# A nanobody interface on a rhodanese-like domain

The starting design was a nanobody modelled against thiosulfate sulfurtransferase/rhodanese-like domain-containing protein 1 (isoform X1) from Galeopterus variegatus, meeting a largely helical surface with its CDR loops and framework. All structures and outcomes here came from computation, and no affinity was measured.

Target sequence: MAAVPPVPLPLKALVPPPSAPTVSLPELRSLLASGRARLFDVRSREEAAAGTIPGALNIPVSELESALQMEPAAFKALYSAEKPEPEDENLVFFCQMGKRGFQATQLAQGLGYTGARNYTGAYREWFEKEG

Starting nanobody: QVQLQESGGGLVQAGGSLRLSCAKSGRLDNVALDGWFRQAPGKEREFVAAIIYFYNMLNYADSVKGRFTILRDKGMNTAYLQMNSLEPEDTAVYYCAAIPYDEGTPRFYIFWGQGTQVTVSS

Predicted starting complex, target first:
């Protein structure tokens, strides 16, 4: 009896992709209207100063890891906002086009912020549809 | 290595004033924040006042707004906290701190002073 050849698993299936839960613009609107989301603009300080989503806290993606690991008093001093708790839900990250927001979401989740989500439409979509 | 040293603490009656000083020995090339924090017995360290260099702004805890003023002497590499209208609830160990910023490798590393006691009697 001939042995059944093994079906090769795709290499991608052997290393699961990082998780990056998303939020759409309609869901984001609902979360903001209900006060259920905290919004983080991970673009540069210059980009955020030129305009951002109302209520967003700007933390450039390059410093996000250090910001989420600093003690709460220092975070409040630097960003004028309460540091998010790891158990907080709907911590929504966005950037200009989506890439840095995806990176920020993965980073926050890796630090134990399991409620981190990526607004994939990003500031470009917000500006086009809400601005 | 940067070291921070507070001075100017002490005992003062309610309604009185104190000025704290924070001298830095050593040099920080880039600074994101110079600030003051405090810790009362049995409580967590809390933010009091800061200069945030990214935004060229001052930040104060709500409990001290209008009473405390943060000041800096660039020539002496010294920061100050002017504390007016002191209340017994301001009793704490006060710490100065500096957070450097390295654009090439952004890391928020906090240098803490050793603390100075402020005691406000009723």
């Amino acid at each position: 009896m001939a042995a059944v050849p093994p079906v090769p698993l795709p290499l991608k299936a052997l290393v699961p992709p990082p998780s990056a839960p998303t939020v759409s613009l309609p869901e984001l609107r609902s979360l903001l209207a209900s006060g259920r989301a905290r919004l983080f603009d991970v673009r540069s300080r210059e980009e955020a100063a030129a305009g951002t989503i109302p209520g967003a806290l700007n933390i450039p993606v390059s410093e996000l890891e250090s910001a989420l690991q600093m003690e709460p008093a220092a975070f409040k001093a630097l960003y004028s906002a309460e540091k998010p708790e790891p158990e907080d839900e709907n911590l929504v990250f966005f950037c200009q086009m989506g890439k840095r927001g995806f990176q920020a979401t993965q980073l926050a989740q890796g630090l134990g912020y399991t409620g981190a989500r990526n607004y994939t439409g990003a500031y470009r979509e917000w500006f086009e549809k809400e601005g | 290595q940067v070291q921070l040293q507070e001075s100017g603490g002490g005992l003062v009656q309610a309604g009185g004033s104190l000025r704290l000083s924070c001298a830095k020995s050593g040099r920080l090339d880039n600074v994101a924040l110079d600030g003051w924090f405090r810790q009362a017995p049995g409580k967590e360290r809390e933010f009091v006042a800061a200069i945030i260099y990214f935004y060229n702004m001052l930040n104060y805890a709500d409990s001290v707004k209008g009473r405390f003023t943060i000041l800096r002497d660039k020539g002496m590499n010294t920061a100050y906290l002017q504390m007016n209208s002191l209340e017994p609830e301001d009793t704490a160990v006060y710490y100065c701190a500096a957070i450097p910023y390295d654009e090439g490798t952004p890391r928020f590393y906090i240098f803490w002073g050793q603390g100075t006691q402020v005691t406000v009697s009723s």

Residues were numbered sequentially along each chain, without an antibody scheme. Binder L33 in CDR1 and I52 and F54 in CDR2 gathered around target L78, while framework F37 and F47 covered target A73 and A77. In CDR3, F108 lay against target E63, S66, M70 and L78. Both chains had an R45: the binder's formed a salt bridge with target E71, and the target's faced CDR2. Each trial mutated the template, the best design up to that point.

## The CDR2 edge

Trial 1 combined F54I and Y55R in CDR2, and the predicted effect on affinity was beneficial. I54 kept the packing on target R45 and L78 and added a backbone hydrogen bond to that arginine. Y55 had bonded to target R45, whereas R55 reached the backbone of target L78 and Y79, packed on Y79 and bonded to S80. Its long, hydrogen-donating side chain plausibly suited this helix end. Both mutations entered the template.

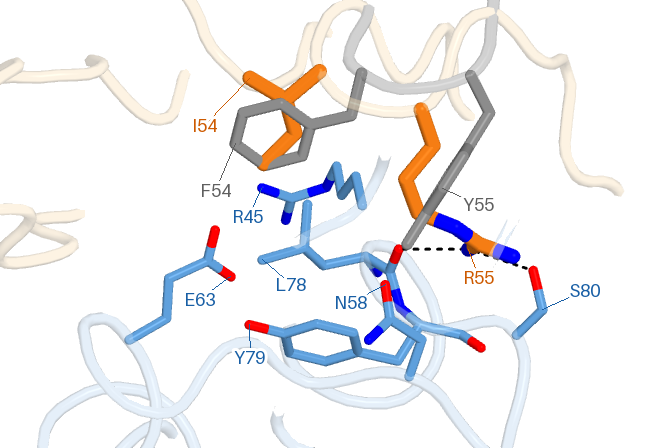
F54I and Y55R near target R45, L78, Y79 and S80, with old side chains gray, new ones orange and target residues blue. Here and below, any dashes link polar atoms that lie close in one sampled model; the text counts only contacts that most of the models share.

Trial 2 introduced R55D and N59Y, and versus the template it was predicted to bind far worse. No reliable pose emerged. Aspartate could not donate arginine's hydrogen bonds, and tyrosine was probably too long to reproduce those from binder N59 to target S80 and the K76 and A77 backbone.

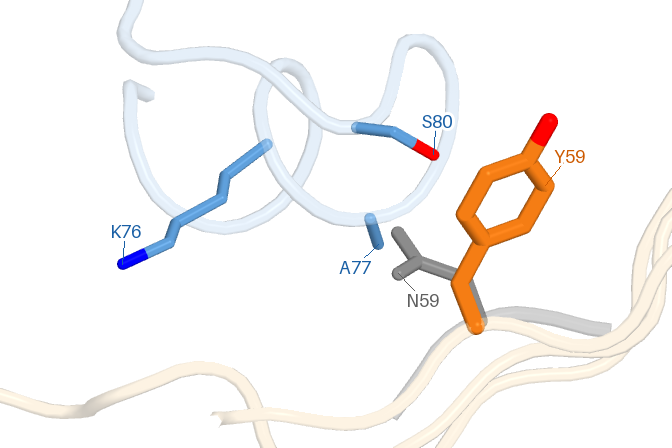
N59Y, superposed on the template's pose, beside target K76, A77 and S80.

Swapped into the template in trial 3, R55F and the CDR3 mutation P106T severely impaired predicted binding. The model could not place the binder with confidence. Phenylalanine lacked donors for the target backbone, while threonine replaced a rigid proline resting on target S62 and E63; either could have been responsible.

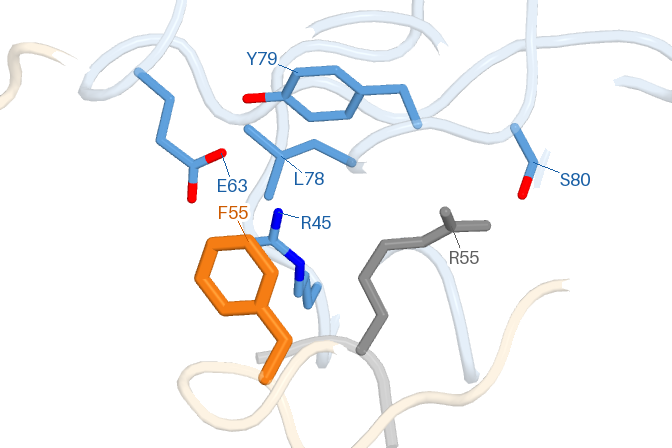
R55F among target R45, L78, Y79 and S80.

Trial 4 made the single mutation A50P, whose expected effect on affinity was strongly detrimental. Binder A50 had only grazed target A77, yet the variant had no dependable pose. Proline may have distorted the backbone at the base of CDR2.

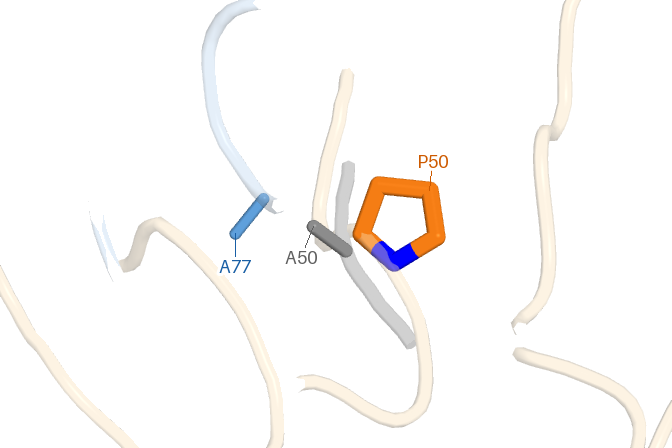
A50P, superposed on the template's pose, next to target A77.

## Around target A77 and L78

Trial 5 paired L33V in CDR1 with Y101H in CDR3, and was predicted to bind far worse than the template. Its placement was uncertain. The shorter valine may have fallen short of target A77 and L78, where leucine had packed; binder Y101 had only brushed target E63.

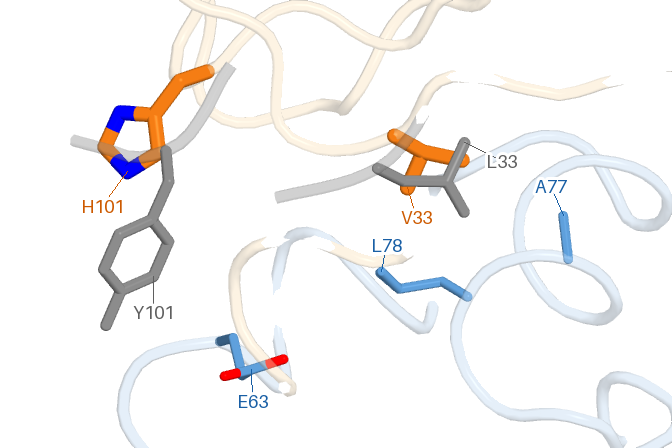
L33V and Y101H with target E63, A77 and L78.

In trial 6, the L33W and I54D changes sharply impaired modelled binding. No convincing complex formed. Tryptophan may have crowded target A77 and L78, and aspartate put a charge where isoleucine had covered that leucine.

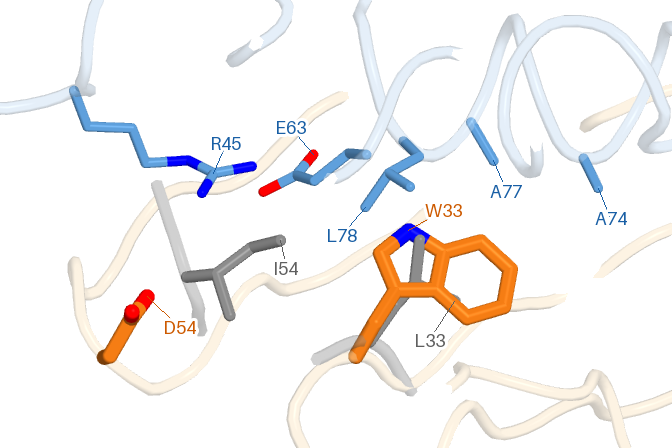
L33W and I54D, superposed on the template's pose, near target R45, A77 and L78.

Trial 7 combined L33F with Y101H, and the computed effect on affinity was strongly detrimental. F33 still packed on target A77 and L78, while H101 made no stable contact. Binder I54 lost target L78, and N59 lost its bonds to the target backbone, suggesting that the larger ring displaced CDR2. The histidine's share remained unresolved.

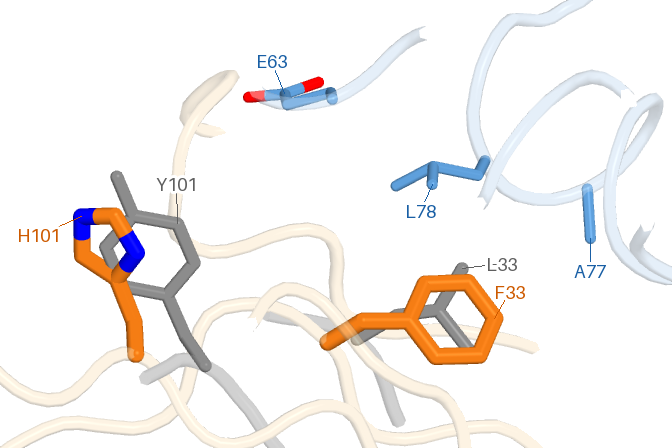
L33F and Y101H beside target E63, A77 and L78.

Versus the template, trial 8, with N59L and the CDR3 mutation I110L, was expected to bind far worse. The pose was unresolved. Leucine resembled asparagine in size but lacked its amide for bonding to target K76, A77 and S80. That seemed the likelier cause, since binder I110 had scarcely reached target A74.

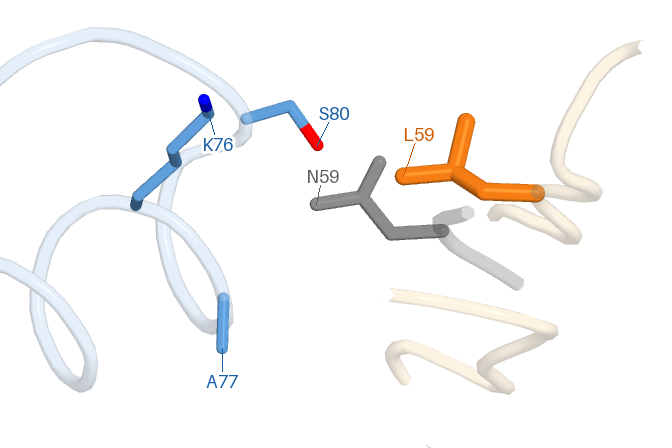
N59L facing target K76, A77 and S80.

Introduced together in trial 9, I52F and I110L greatly weakened predicted binding. The binder found no reliable position. Phenylalanine may not have fitted where isoleucine met target L78, although I110L was never tested alone.

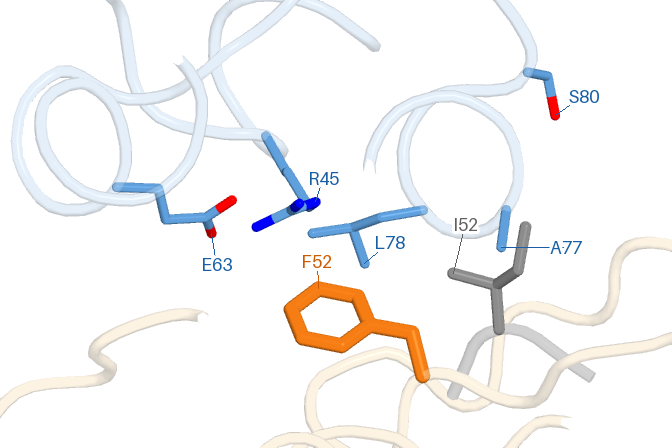
I52F near target A77, L78 and S80.

Trial 10 made I52V and Y101W, and the modelled effect on affinity was beneficial. The smaller valine preserved the packing on target L78, and tryptophan lightly touched target R45 as well as E63. These small differences did not clearly explain the gain. Both mutations were carried forward.

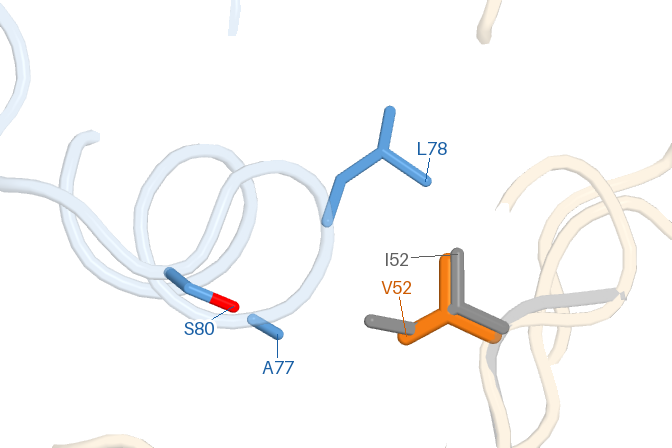
I52V near target A77, L78 and S80.

Trial 11, carrying V52W and R55W, was predicted to bind far worse than the new template. No trustworthy pose was obtained. One tryptophan probably overfilled the space beside target L78, while the other could hardly replace arginine's bonds to the target backbone and S80.

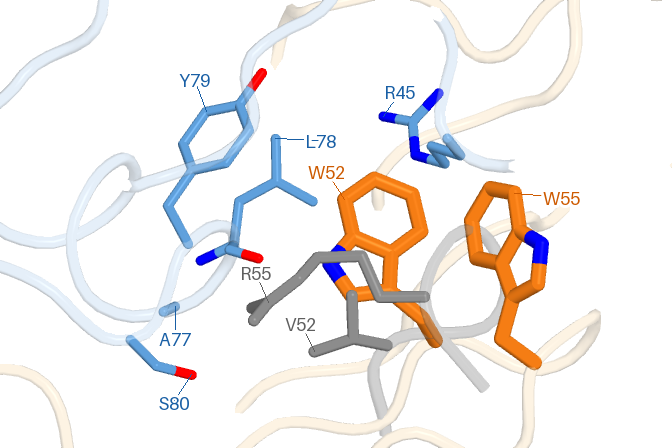
V52W and R55W, superposed on the template's pose, by target L78, Y79 and S80.

Swapped in for trial 12, L33Y and F108V severely impaired computed binding. The docking was again uncertain. Tyrosine added bulk against target A77 and L78, and valine removed a ring that had spanned target E63, S66, M70 and L78.

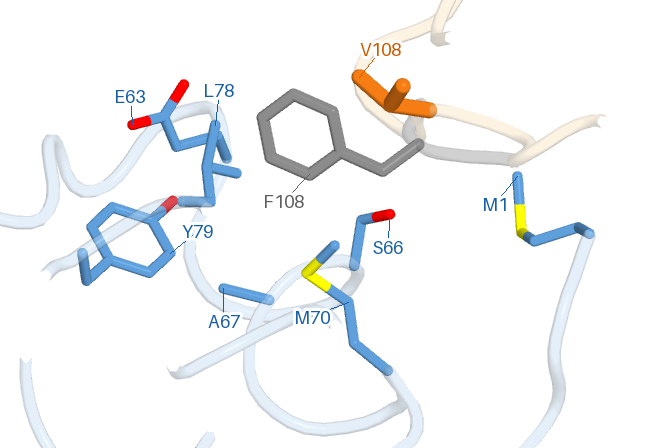
F108V, superposed on the template's pose, among target E63, S66, M70 and L78.

## The loops flanking target E63

Trial 13 tested I54Y alone, and its predicted effect on affinity was detrimental. Tyrosine kept the contacts with target R45 but exchanged L78 for packing and a hydrogen bond on E63. The pose shifted: binder R55 moved toward target R45 and N58, binder I99 met target L78, and the salt bridge to target E71 broke. The new bonds apparently did not repay that displacement.

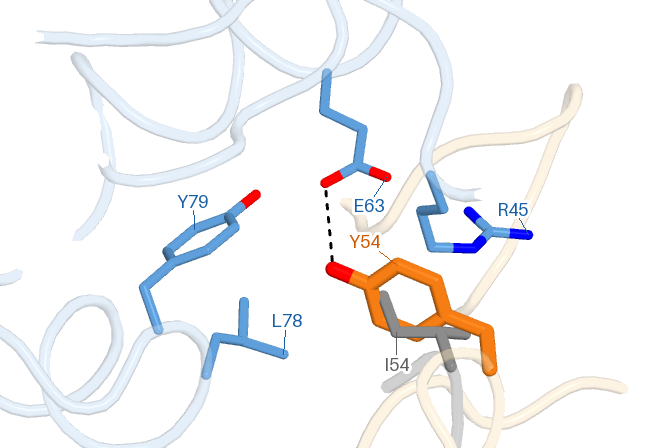
I54Y among target R45, E63, L78 and Y79.

Versus the template, the P106L variant of trial 14 was predicted to bind better. Proline had packed on target E63, whereas leucine only skimmed S62 and S66. Binder R107 gained a hydrogen bond to target Q69, although F108 stopped packing on target S66. Removing proline may have let CDR3 settle differently. P106L joined the template.

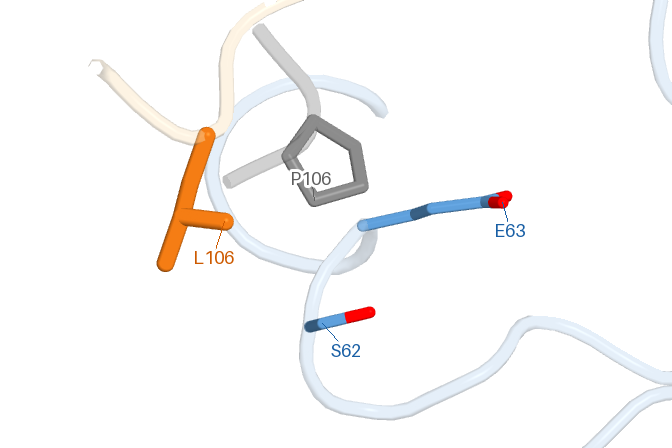
P106L beside target S62 and E63.

In trial 15, the W101F and F108S changes impaired expected binding. W101 had by now packed on target S62 and E63, but phenylalanine only grazed E63. Serine packed on target S66 alone, giving up E63, M70 and L78, and binder R107 lost target Q69. New contacts from binder I99 and L106 evidently did not compensate.

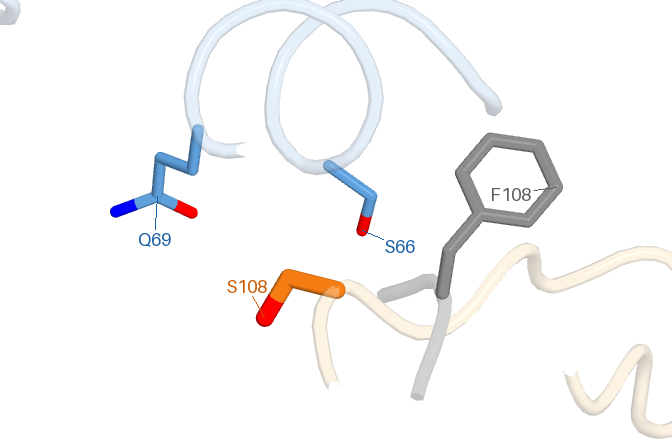
F108S near target S66 and Q69, with the earlier binder superposed on the new pose.

Trial 16 made F108M alone, with a strongly detrimental predicted effect on affinity. Methionine packed on target E63, S66 and L78 and kept the backbone bond to S66, but missed M70, and binder R107 again lost target Q69. A broad, rigid ring seemed to suit this site, though the contacts did not explain why methionine fared worse than the serine-containing pair.

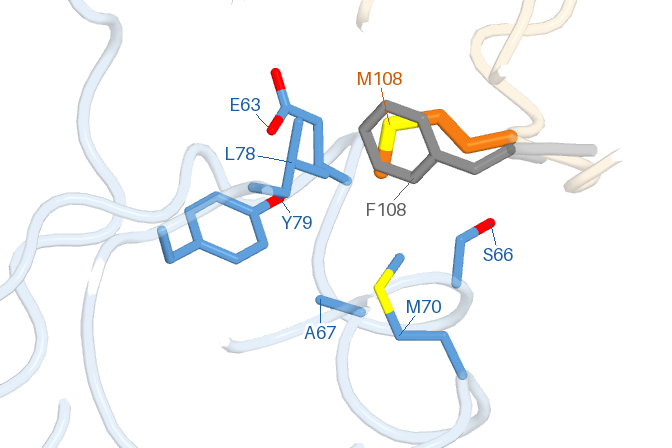
F108M among target E63, S66, M70 and L78.

Trial 17 combined I54Q and M57G in CDR2, and was predicted to bind about as well as the template. Glutamine traded packing on target L78 for hydrogen bonds to R45 and E63, and glycine removed a faint contact with target S80. Binder R55 lost contacts with target L78, Y79 and S80, bonding instead to the N58 backbone and approaching the like-charged target R45. Gains and losses apparently balanced, and the template was retained.

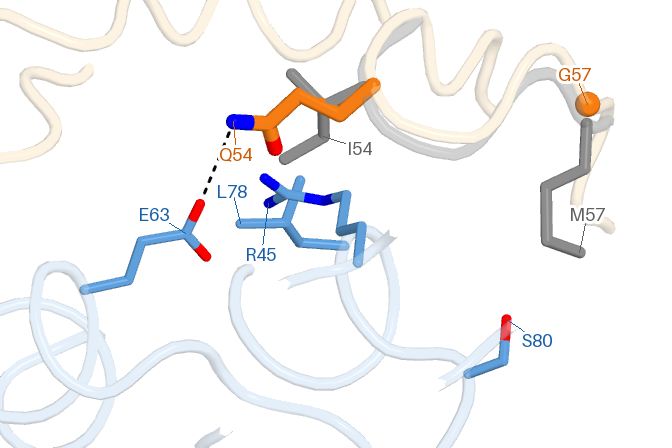
I54Q and M57G with target R45, E63, L78 and S80.

Swapped into the template in trial 18, V52I and I54F did not appreciably alter predicted binding, and neither was adopted. I52 still packed on target L78, while F54 left it for packing and a backbone bond on target R45. Since both were starting residues, the earlier gains may have owed more to R55 and W101.

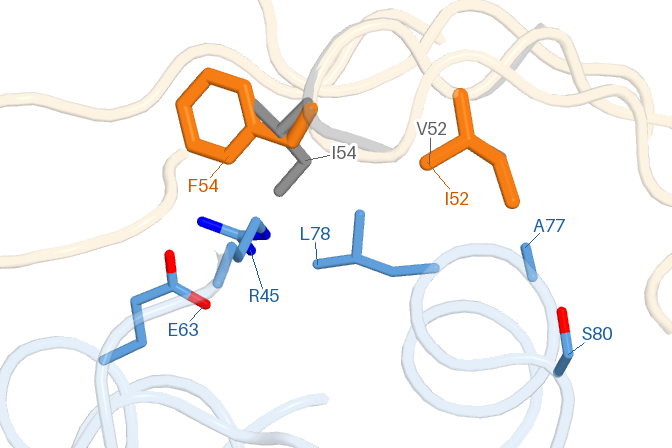
V52I and I54F near target R45, E63 and L78.

## The assembled interface

The best design came from trial 14 and carried I52V, F54I, Y55R, Y101W and P106L. It had a confidently modelled interface and was predicted to bind far better than the start.

Final nanobody: QVQLQESGGGLVQAGGSLRLSCAKSGRLDNVALDGWFRQAPGKEREFVAAIVYIRNMLNYADSVKGRFTILRDKGMNTAYLQMNSLEPEDTAVYYCAAIPWDEGTLRFYIFWGQGTQVTVSS

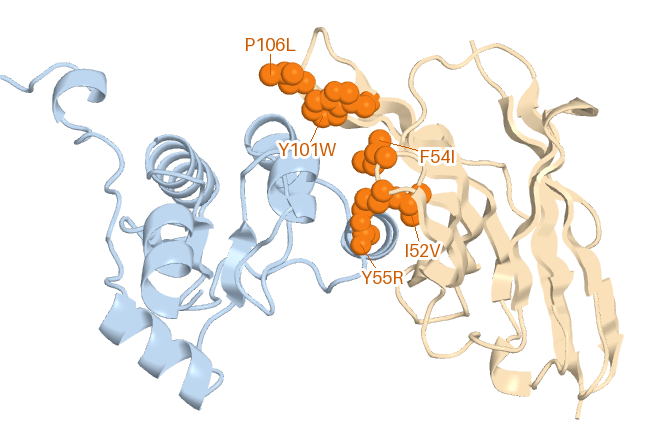
The final complex, with the target pale blue, the binder pale orange and side chains differing from the start as orange spheres.

The predictions favored a closely fitted hydrophobic cover over target A77 and L78: leucine at binder position 33, valine or isoleucine at 52, and phenylalanine at 108, reaching to target M70. Framework F37, F47, W112 and R45, none of them varied, extended the interface toward target A73 and E71.

At the rim, they favored hydrogen-bond donors, R55 and N59, against the end of the target helix and S80. In CDR3 they favored W101 over target S62 and E63, and leucine rather than proline at 106, with R107 reaching target Q69. Binder position 54 accepted isoleucine and, in paired mutations, phenylalanine or glutamine.

The clearest changes to avoid, each tested alone, were proline at 50, tyrosine at 54 and methionine at 108. On the weaker evidence of pairs, the predictions also disfavored aromatic residues at 33 and 52, shortening 33 or 108, histidine at 101, leucine at 110, and giving up the donors at 55 and 59.